The target is a pyridoxamine 5'-phosphate oxidase N-terminal domain-containing protein from the Terrabacteria group.

Target sequence: MTLTTAEVWDAIANDGMFGVLAFVNRRGEARSVGVIYVTHDRSLLISTARDTWKVRHTAANPNVSMTITFPKRVPFLPFIRIPAATITFSGTAEILDVPDAPFEATRKLLRGLDFEGEPIDDHVIIRVTPRGDFVTYGIGMPITQMRSPEKARDRVPSGTTVNEPTTA

Starting minibinder: NDEEKEGINSEALKYLKLKQRYFKKKHPGNKKLLKKLSDIIKYFEKYKVDDVAEAAEAVSFVRDAQKKYD

The two are predicted to dock like this:
């Protein structure tokens, strides 16, 4: 079974919300952090404080990678760990001021935060646009089949850009 | 100002605490929801959770709870 580009985007948008953003610092060292995102126009939008390392480093070097993790059930304490489905991709980061970001996506991201009545000048939006292919594992599969890599793994175009990987 | 402080735990825990305040206001009578969220937050704080799958599942629990009860 081969996933389509639309199916992978649907999973990212509807089944996920949390991922790992990987970037390169000024010394060329890889760093990674957890982020919460929403999707808009085949991009991922992350709201975060302006004064953070993820913002400083992605502003200086826009070449990033993300892995989205999809839980198979909600954990509770103590919890037996189960395999998670994943989607991994390279992308290009762009820093937007909050007023310049899509309103509905920004509103979803900031829901439950206390931004009403104040300018969002301490926050920025990191817009990550995937580049090349999504590499997927276990998307749309029952847990029992996820240990068969030949069945679980797929590679699917992101549908956003022509594939020329950026390397240093 | 330390890159280590921006790990998996920080953004997930911030989100969980914000949603706890939201659910206490919006669904104060749903004691099972509030208890479960409180237990998750205590777990993350006590063990300094730094696992992507646990963070993703906790965040997903909150998203699903909001869809279910709102």
């Amino acid at each position: 079974m081969t996933l389509t580009t639309a199916e992978v985007w649907d999973a990212i948008a509807n089944d996920g919300m949390f991922g790992v953003l990987a970037f390169v610092n000024r010394r060329g060292e890889a760093r990674s952090v957890g982020v919460i995102y929403v999707t808009h126009d085949r991009s991922l939008l992350i709201s975060t404080a302006r004064d953070t390392w993820k913002v400083r480093h992605t502003a200086a070097n826009p070449n990033v990678s993300m892995t989205i993790t999809f839980p198979k059930r909600v954990p509770f304490l103590p919890f037996i760990r189960i395999p998670a489905a994943t989607i991994t991709f390279s992308g290009t980061a762009e820093i937007l001021d909050v007023p310049d970001a899509p309103f509905e996506a920004t509103r979803k991201l900031l829901r439950g935060l206390d931004f009403e009545g104040e300018p969002i000048d301490d926050h920025v939006i990191i817009r990550v646009t995937p580049r090349g292919d999504f590499v997927t594992y276990g998307i749309g599969m029952p847990i029992t089949q996820m240990r068969s890599p030949e069945k679980a793994r797929d590679r699917v175009p992101s549908g956003t850009t022509v594939n020329e990987p950026t390397t240093a | 100002n330390d890159e280590e402080k921006e790990g998996i735990n920080s953004e997930a825990l911030k989100y969980l605490k914000l949603k706890q305040r939201y659910f206490k206001k919006k669904h104060p009578g749903n004691k099972k929801l509030l208890k479960k969220l409180s237990d998750i937050i205590k777990y993350f704080e006590k063990y300094k959770v730094d696992d992507v799958a646990e963070a993703a599942e906790a965040v997903s629990f909150v998203r699903d709870a909001q869809k279910k009860y709102d």

All structures and effects on binding here are computed predictions, untested by experiment.

We begin with three binder mutations together: p.Asn1Asp and p.Gly29Lys in loops, and p.Asp39Lys in helix 2. None of the original residues touches the target consistently. Predicted binding is essentially unchanged, so the starting design remains the template, our best design so far. Asp1 only grazes the target's Arg27 and neither lysine finds a partner, which probably explains the indifference.

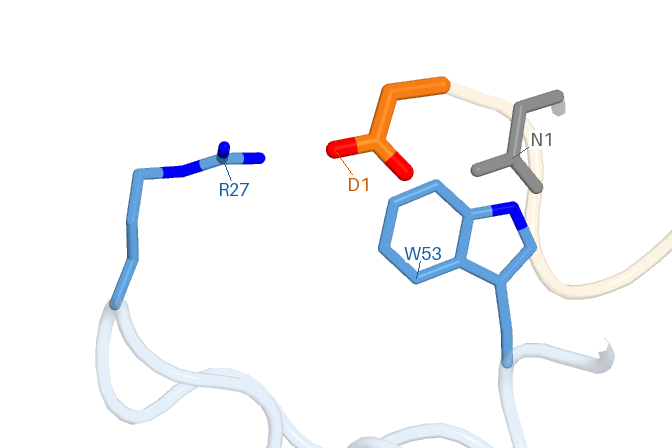
Here is p.Asn1Asp near target Arg27 and Trp53, with the old side chain overlaid in gray, the new one orange and the target's residues blue. Here and below, any dashes link polar atoms that lie close in one sampled model; the text counts only contacts that most of the models share.

Next comes p.Arg63Lys in helix 3, where the arginine hydrogen-bonds to the backbone of target Asn14 and Gly16 and rests against Met17. The variant is an equally good predicted binder, more or less, and the template stays. Lysine keeps the Asn14 bond and the Met17 contact, so either long, positive side chain seems to suit this target loop.

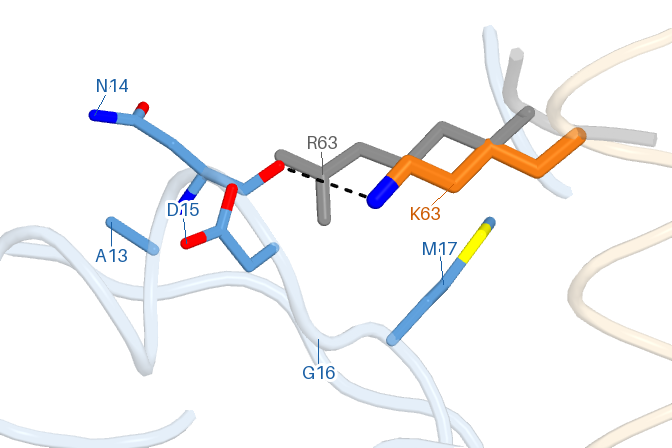
We see p.Arg63Lys beside target residues Ala13 through Met17.

On the same helix we try p.Ser60Leu, replacing a serine that just brushes the target's Pro71. This is a better predicted binder, and it becomes the template. Leucine lies against target Gly16 and Pro71, probably covering surface that the small, polar serine leaves open. Farther away, binder Gly7 gains a hydrogen bond with target Gly34, backbone to backbone.

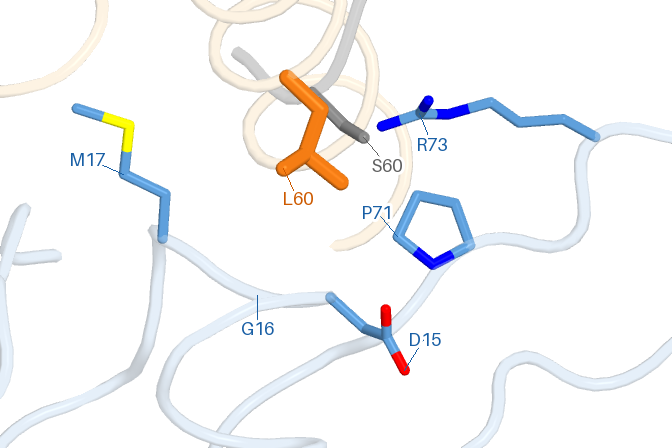
The mutation p.Ser60Leu appears with target Gly16, Met17, Pro71 and Arg73.

The fourth step combines p.Tyr15Phe and p.Lys19Gln in helix 1 with p.Arg63Lys. Tyr15 sits against target Met17 and Ile36, Lys19 skims target Arg111 and Gly112, and Arg63 holds the loop we just met. Together they give a better predicted binder, and all three are carried forward.

Phe15 keeps the same greasy partners without a hydroxyl to accommodate. Gln19 leans on target Arg111 and hydrogen-bonds to its backbone, while Lys63 now bonds to the backbone of target Ala13. Since p.Arg63Lys alone is neutral on the starting design, we might suspect the helix 1 mutations, but we cannot separate their contributions.

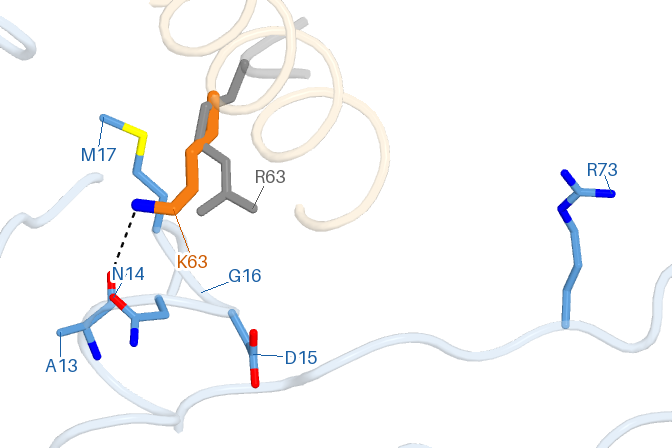
This view shows p.Arg63Lys with target Ala13 through Met17 and Arg73.

Now consider p.Val59Met. This helix 3 valine meets a hydrophobic patch formed by the target's Met17, Phe18 and Ile36. Methionine makes a poorer predicted binder, so we keep valine. The new side chain reaches Phe18 and Ile36 but loses Met17, and the backbone bond from binder Gly7 disappears. A compact, branched residue may seat the helix better than a long, flexible one.

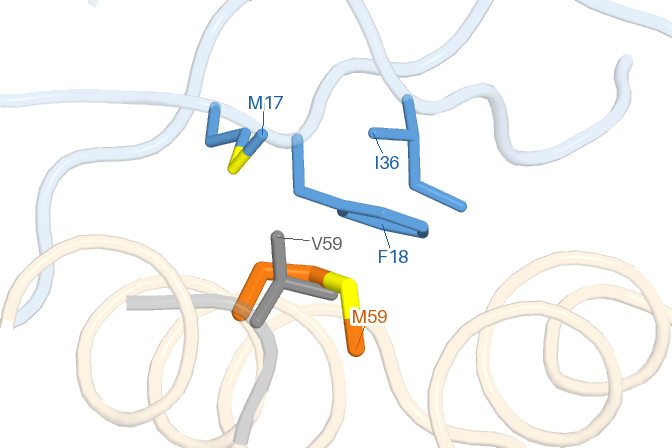
Target Met17, Phe18 and Ile36 surround p.Val59Met.

Back in helix 1, p.Tyr22Arg replaces a ring that lies against the target's Arg111. The result is a poorer predicted binder, and the tyrosine stays. Arg22 makes only glancing contact with target Arg111 and Asp114, the binder shifts, and its Glu3 loses bonds to target Arg31 and His57. An aromatic face is plausibly a better neighbor for arginine than another positive charge.

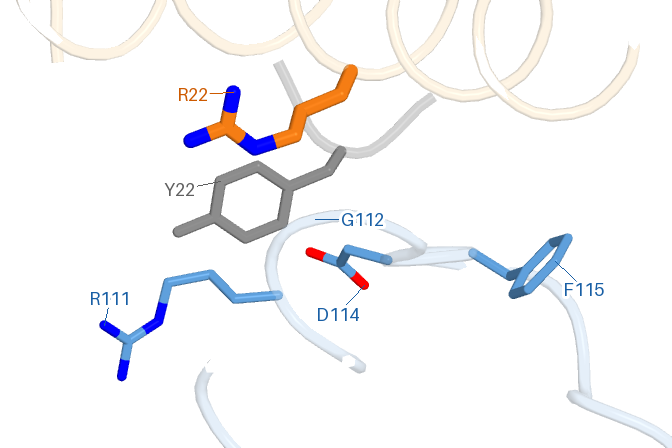
Here p.Tyr22Arg is drawn with target Arg111, Gly112, Asp114 and Phe115.

One turn away, p.Leu18Ser removes a leucine that touches the target from Leu110 through Leu113. Predicted binding holds about level, and we keep the template. Serine reaches only target Gly112, while the salt bridge to target Arg31 passes from binder Glu3 to Glu4. Either the leucine's packing contributes little, or adjustments elsewhere compensate.

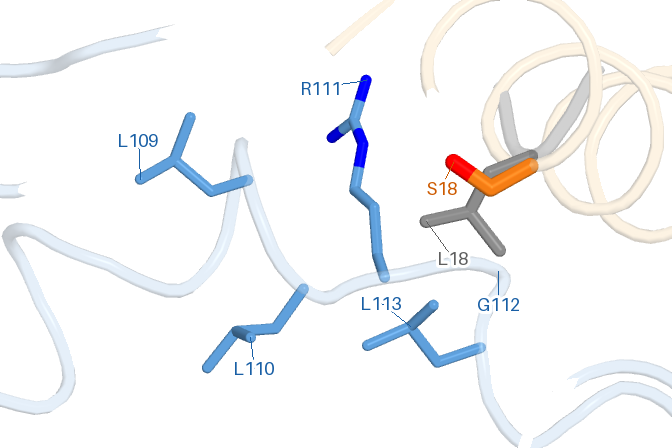
We see p.Leu18Ser alongside target Leu109 through Leu113.

Step eight brings together p.Ala55Asp, p.Lys63Tyr and p.Asp70Gln. Ala55, in helix 3, rests on target Phe18; Lys63 bonds to target Ala13; and the terminal Asp70 forms a salt bridge with target Arg111. This variant is a far poorer predicted binder and is set aside. Asp55 puts a charge against an aromatic ring, Tyr63 bonds to the backbone of target Asn14 but carries no positive charge, and Gln70 gives up the salt bridge. Any of these could contribute.

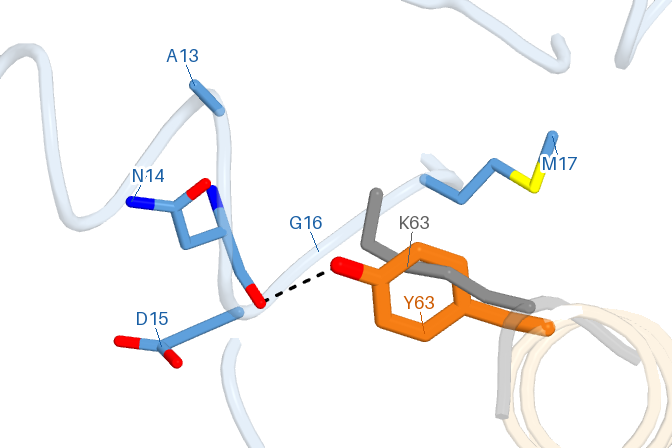
The mutation p.Lys63Tyr is shown beside target Ala13 through Met17.

At the beginning of helix 1 we try p.Asn9Gly, where the asparagine has no lasting contact with the target. We get a better predicted binder, and Gly9 joins the template. Glycine has no steady partner either, although the neighboring binder Ile8 picks up target Val33. The contacts do not really explain the gain; perhaps a freer backbone helps the preceding loop settle.

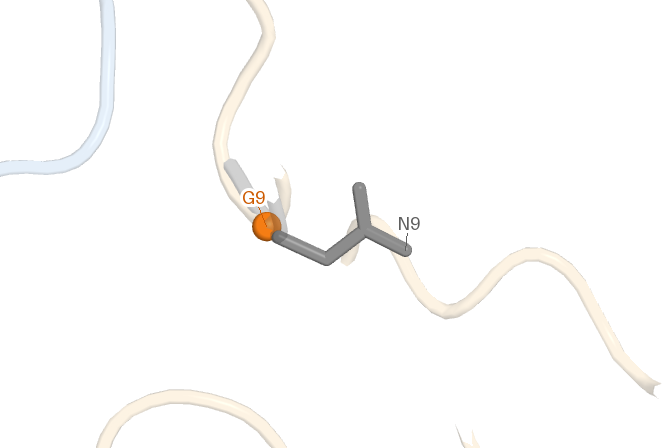
Here is p.Asn9Gly, with no target residue near enough to draw.

Two residues along is p.Glu11Ile. The glutamate touches target Gly34, hydrogen-bonds to Thr48 and forms a salt bridge with Lys54. With isoleucine the design is a much poorer predicted binder, so Glu11 stays. Ile11 finds the target's Ile36 but can make neither polar interaction, and hydrophobic contact appears to be an inadequate replacement.

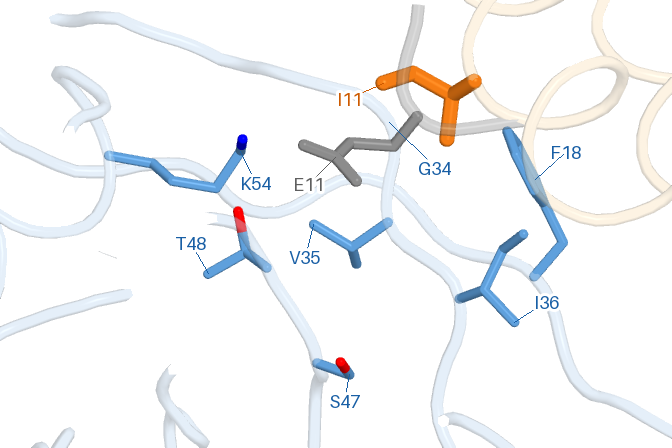
Target Gly34, Ile36, Thr48 and Lys54 frame p.Glu11Ile.

With p.Arg21Glu we reverse a charge in helix 1, where the arginine touches target Glu116 and pairs with Glu118. The predicted binder is about as good as before, leaving the template in place. Glu21 still touches Glu116, now with like charges close together. That so little follows suggests a peripheral site, where water may screen the charges.

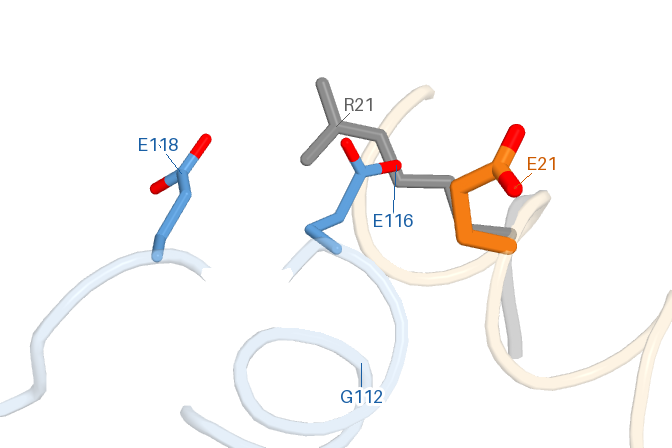
This view places p.Arg21Glu among target Gly112, Glu116 and Glu118.

The next step combines p.Gly7Trp, p.Tyr22Glu and p.Val59Leu. In the template, the loop residue Gly7 bonds to the backbone of target Gly34, Tyr22 lies against target Arg111 and Phe115, and Val59 covers the hydrophobic patch. Out comes a far poorer predicted binder, which we drop. Trp7 preserves the backbone bond and Leu59 keeps valine's partners, but Glu22 loses touch with the target and the binder shifts position. That echoes the earlier loss of the tyrosine ring, although added bulk at the other two sites may also matter.

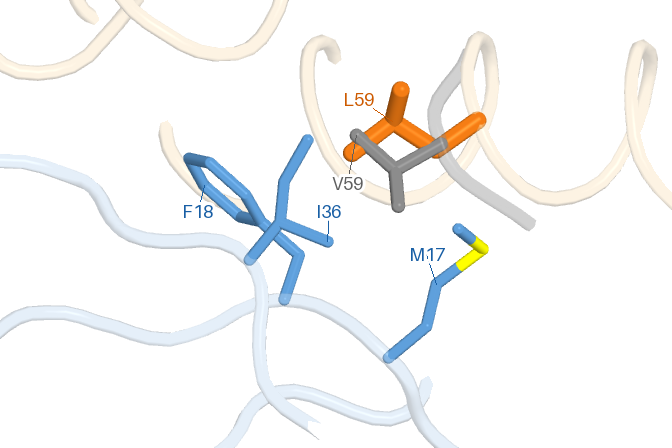
We see p.Val59Leu with target Met17, Phe18 and Ile36.

Within helix 3 we then take p.Val59Met, p.Leu60Val and p.Asp64Pro together. Val59 sits on its patch, Leu60 contacts target Gly16 and Pro71, and Asp64 has a salt bridge to target Arg73. The combination is a poorer predicted binder than the template, which stands. Met59 reaches the whole patch this time, but Val60 loses Gly16, and Pro64 loses the salt bridge and may distort the helix. Methionine is already unfavorable alone, so the cost of the other two is unclear.

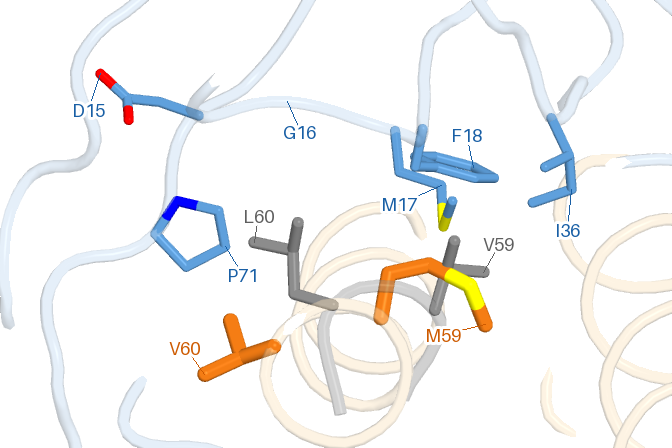
Both p.Val59Met and p.Leu60Val appear with target Gly16, Met17, Phe18, Ile36 and Pro71.

Now p.Lys63Asp reverses the charge of the lysine that bonds to the backbone of target Ala13 and lies along Gly16 and Met17. Aspartate yields a poorer predicted binder, and lysine is retained. Only the Met17 contact survives, and binder Gln66 lets go of target Lys108. The likely trouble is that a short, negative side chain cannot donate a hydrogen bond to the loop's carbonyls, and the target's nearby Asp15 may repel it.

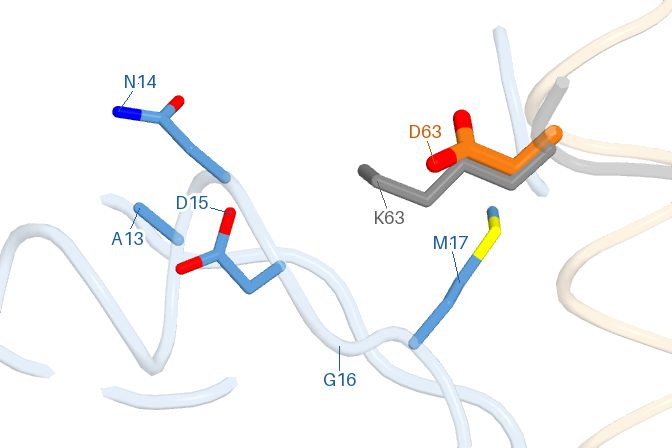
Target Ala13 through Met17 are drawn around p.Lys63Asp.

With p.Arg21His we return to the arginine that meets target Glu116 and Glu118. This is neither a noticeably better nor a poorer predicted binder, so the template is unchanged. Histidine touches target Gly112 instead of the glutamates, again suggesting that this salt bridge is dispensable.

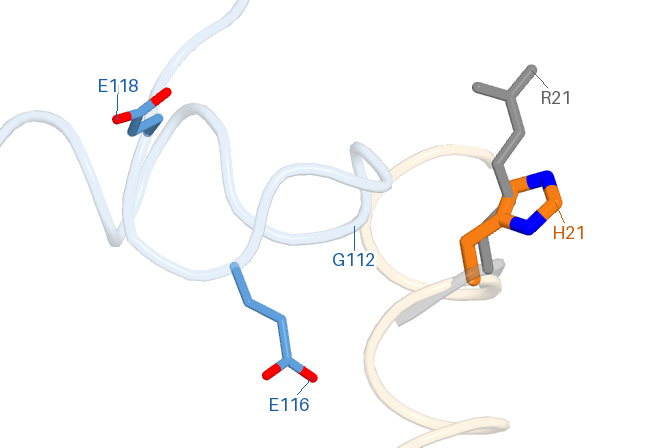
Here is p.Arg21His with target Gly112, Glu116 and Glu118.

Another step groups p.Ala55Gly, p.Val59Ser and p.Gln66Phe. Ala55 and Val59 both touch target Phe18 in the hydrophobic patch, while Gln66 bonds to the backbone of target Lys108. The design is a much poorer predicted binder, and none of these mutations is kept. Gly55 hardly reaches Phe18, Ser59 retains only target Met17, and Phe66 trades the hydrogen bond for contact with target Arg111. Uncovering the patch is a plausible cause, though the lost bond or a helix loosened by glycine could share the blame.

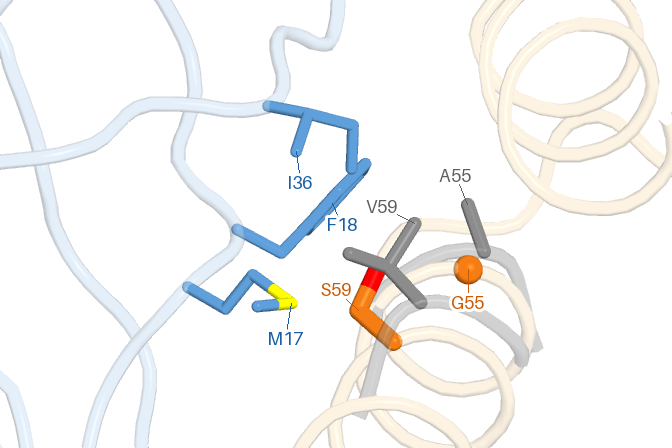
We see p.Val59Ser and p.Ala55Gly beside target Met17, Phe18 and Ile36.

Next, p.Glu11Trp puts a large ring in place of the glutamate that links target Thr48 and Lys54. It makes a far poorer predicted binder, so we keep the glutamate. Tryptophan lies against target Val35, Ile36 and Thr48 and even hydrogen-bonds to the backbone of Ser47. Like isoleucine, however, it offers Lys54 no opposite charge, which suggests that this site values charge pairing above packing.

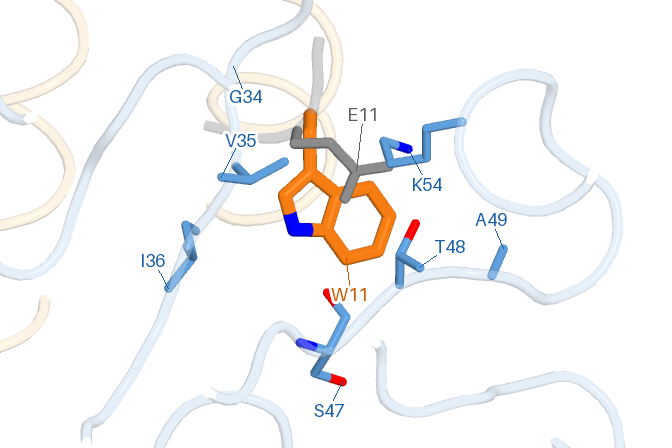
The mutation p.Glu11Trp is shown with target Val35, Ile36, Ser47, Thr48 and Lys54.

Now take p.Glu6Trp, p.Phe15Pro and p.Arg21Glu. The loop residue Glu6 touches target Thr52, bonds to the backbone of Trp53 and Lys54, and pairs with the Lys54 charge. Phe15 rests on target Met17 and Ile36, and Arg21 meets the target's Glu116 and Glu118. This is a far poorer predicted binder, and the template stays. The model cannot place the variant reliably, so we have no new contacts to read. Because p.Arg21Glu alone is tolerated, suspicion falls on the lost Glu6 bonds, on proline disrupting helix 1, or on both.

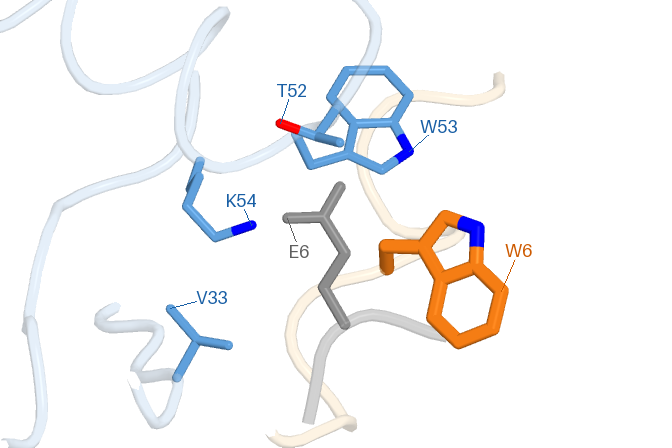
This view shows p.Glu6Trp with target Val33, Thr52, Trp53 and Lys54.

The highest-ranked design in the series carries p.Asn9Gly, p.Tyr15Phe, p.Lys19Gln, p.Ser60Leu and p.Arg63Lys. It is a far better predicted binder than the start, and its interface is modeled with confidence.

Its sequence is: NDEEKEGIGSEALKFLKLQQRYFKKKHPGNKKLLKKLSDIIKYFEKYKVDDVAEAAEAVLFVKDAQKKYD

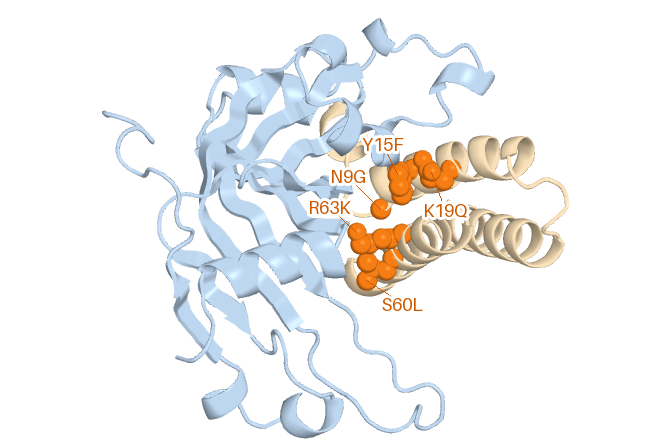
The whole complex has the target in pale blue and the binder in pale orange, with orange spheres for side chains that differ from the start.

So what does this target want? The predictions favor nonpolar cover for its Met17, Phe18 and Ile36, supplied by binder Ile8, Phe15, Ala55, Ala56 and a compact Val59, with Leu60 extending toward target Gly16 and Pro71. They favor glutamate at binder position 11, facing target Thr48 and Lys54, and probably at position 6, although that site is never changed alone. They also favor a long, positive hydrogen-bond donor at 63, tyrosine at 22 against target Arg111, and glycine at 9. Glutamine at 19 supplies a hydrogen bond to the target's backbone, but its separate value is untested.

Binder positions 18 and 21 tolerate the substitutions tried. What the predictions advise against is a hydrophobic residue at 11, a charge at 22, methionine at 59 or aspartate at 63. With less certainty, because these mutations come only in groups, they also discourage polar side chains against the target's Phe18 and proline within the contacting helices.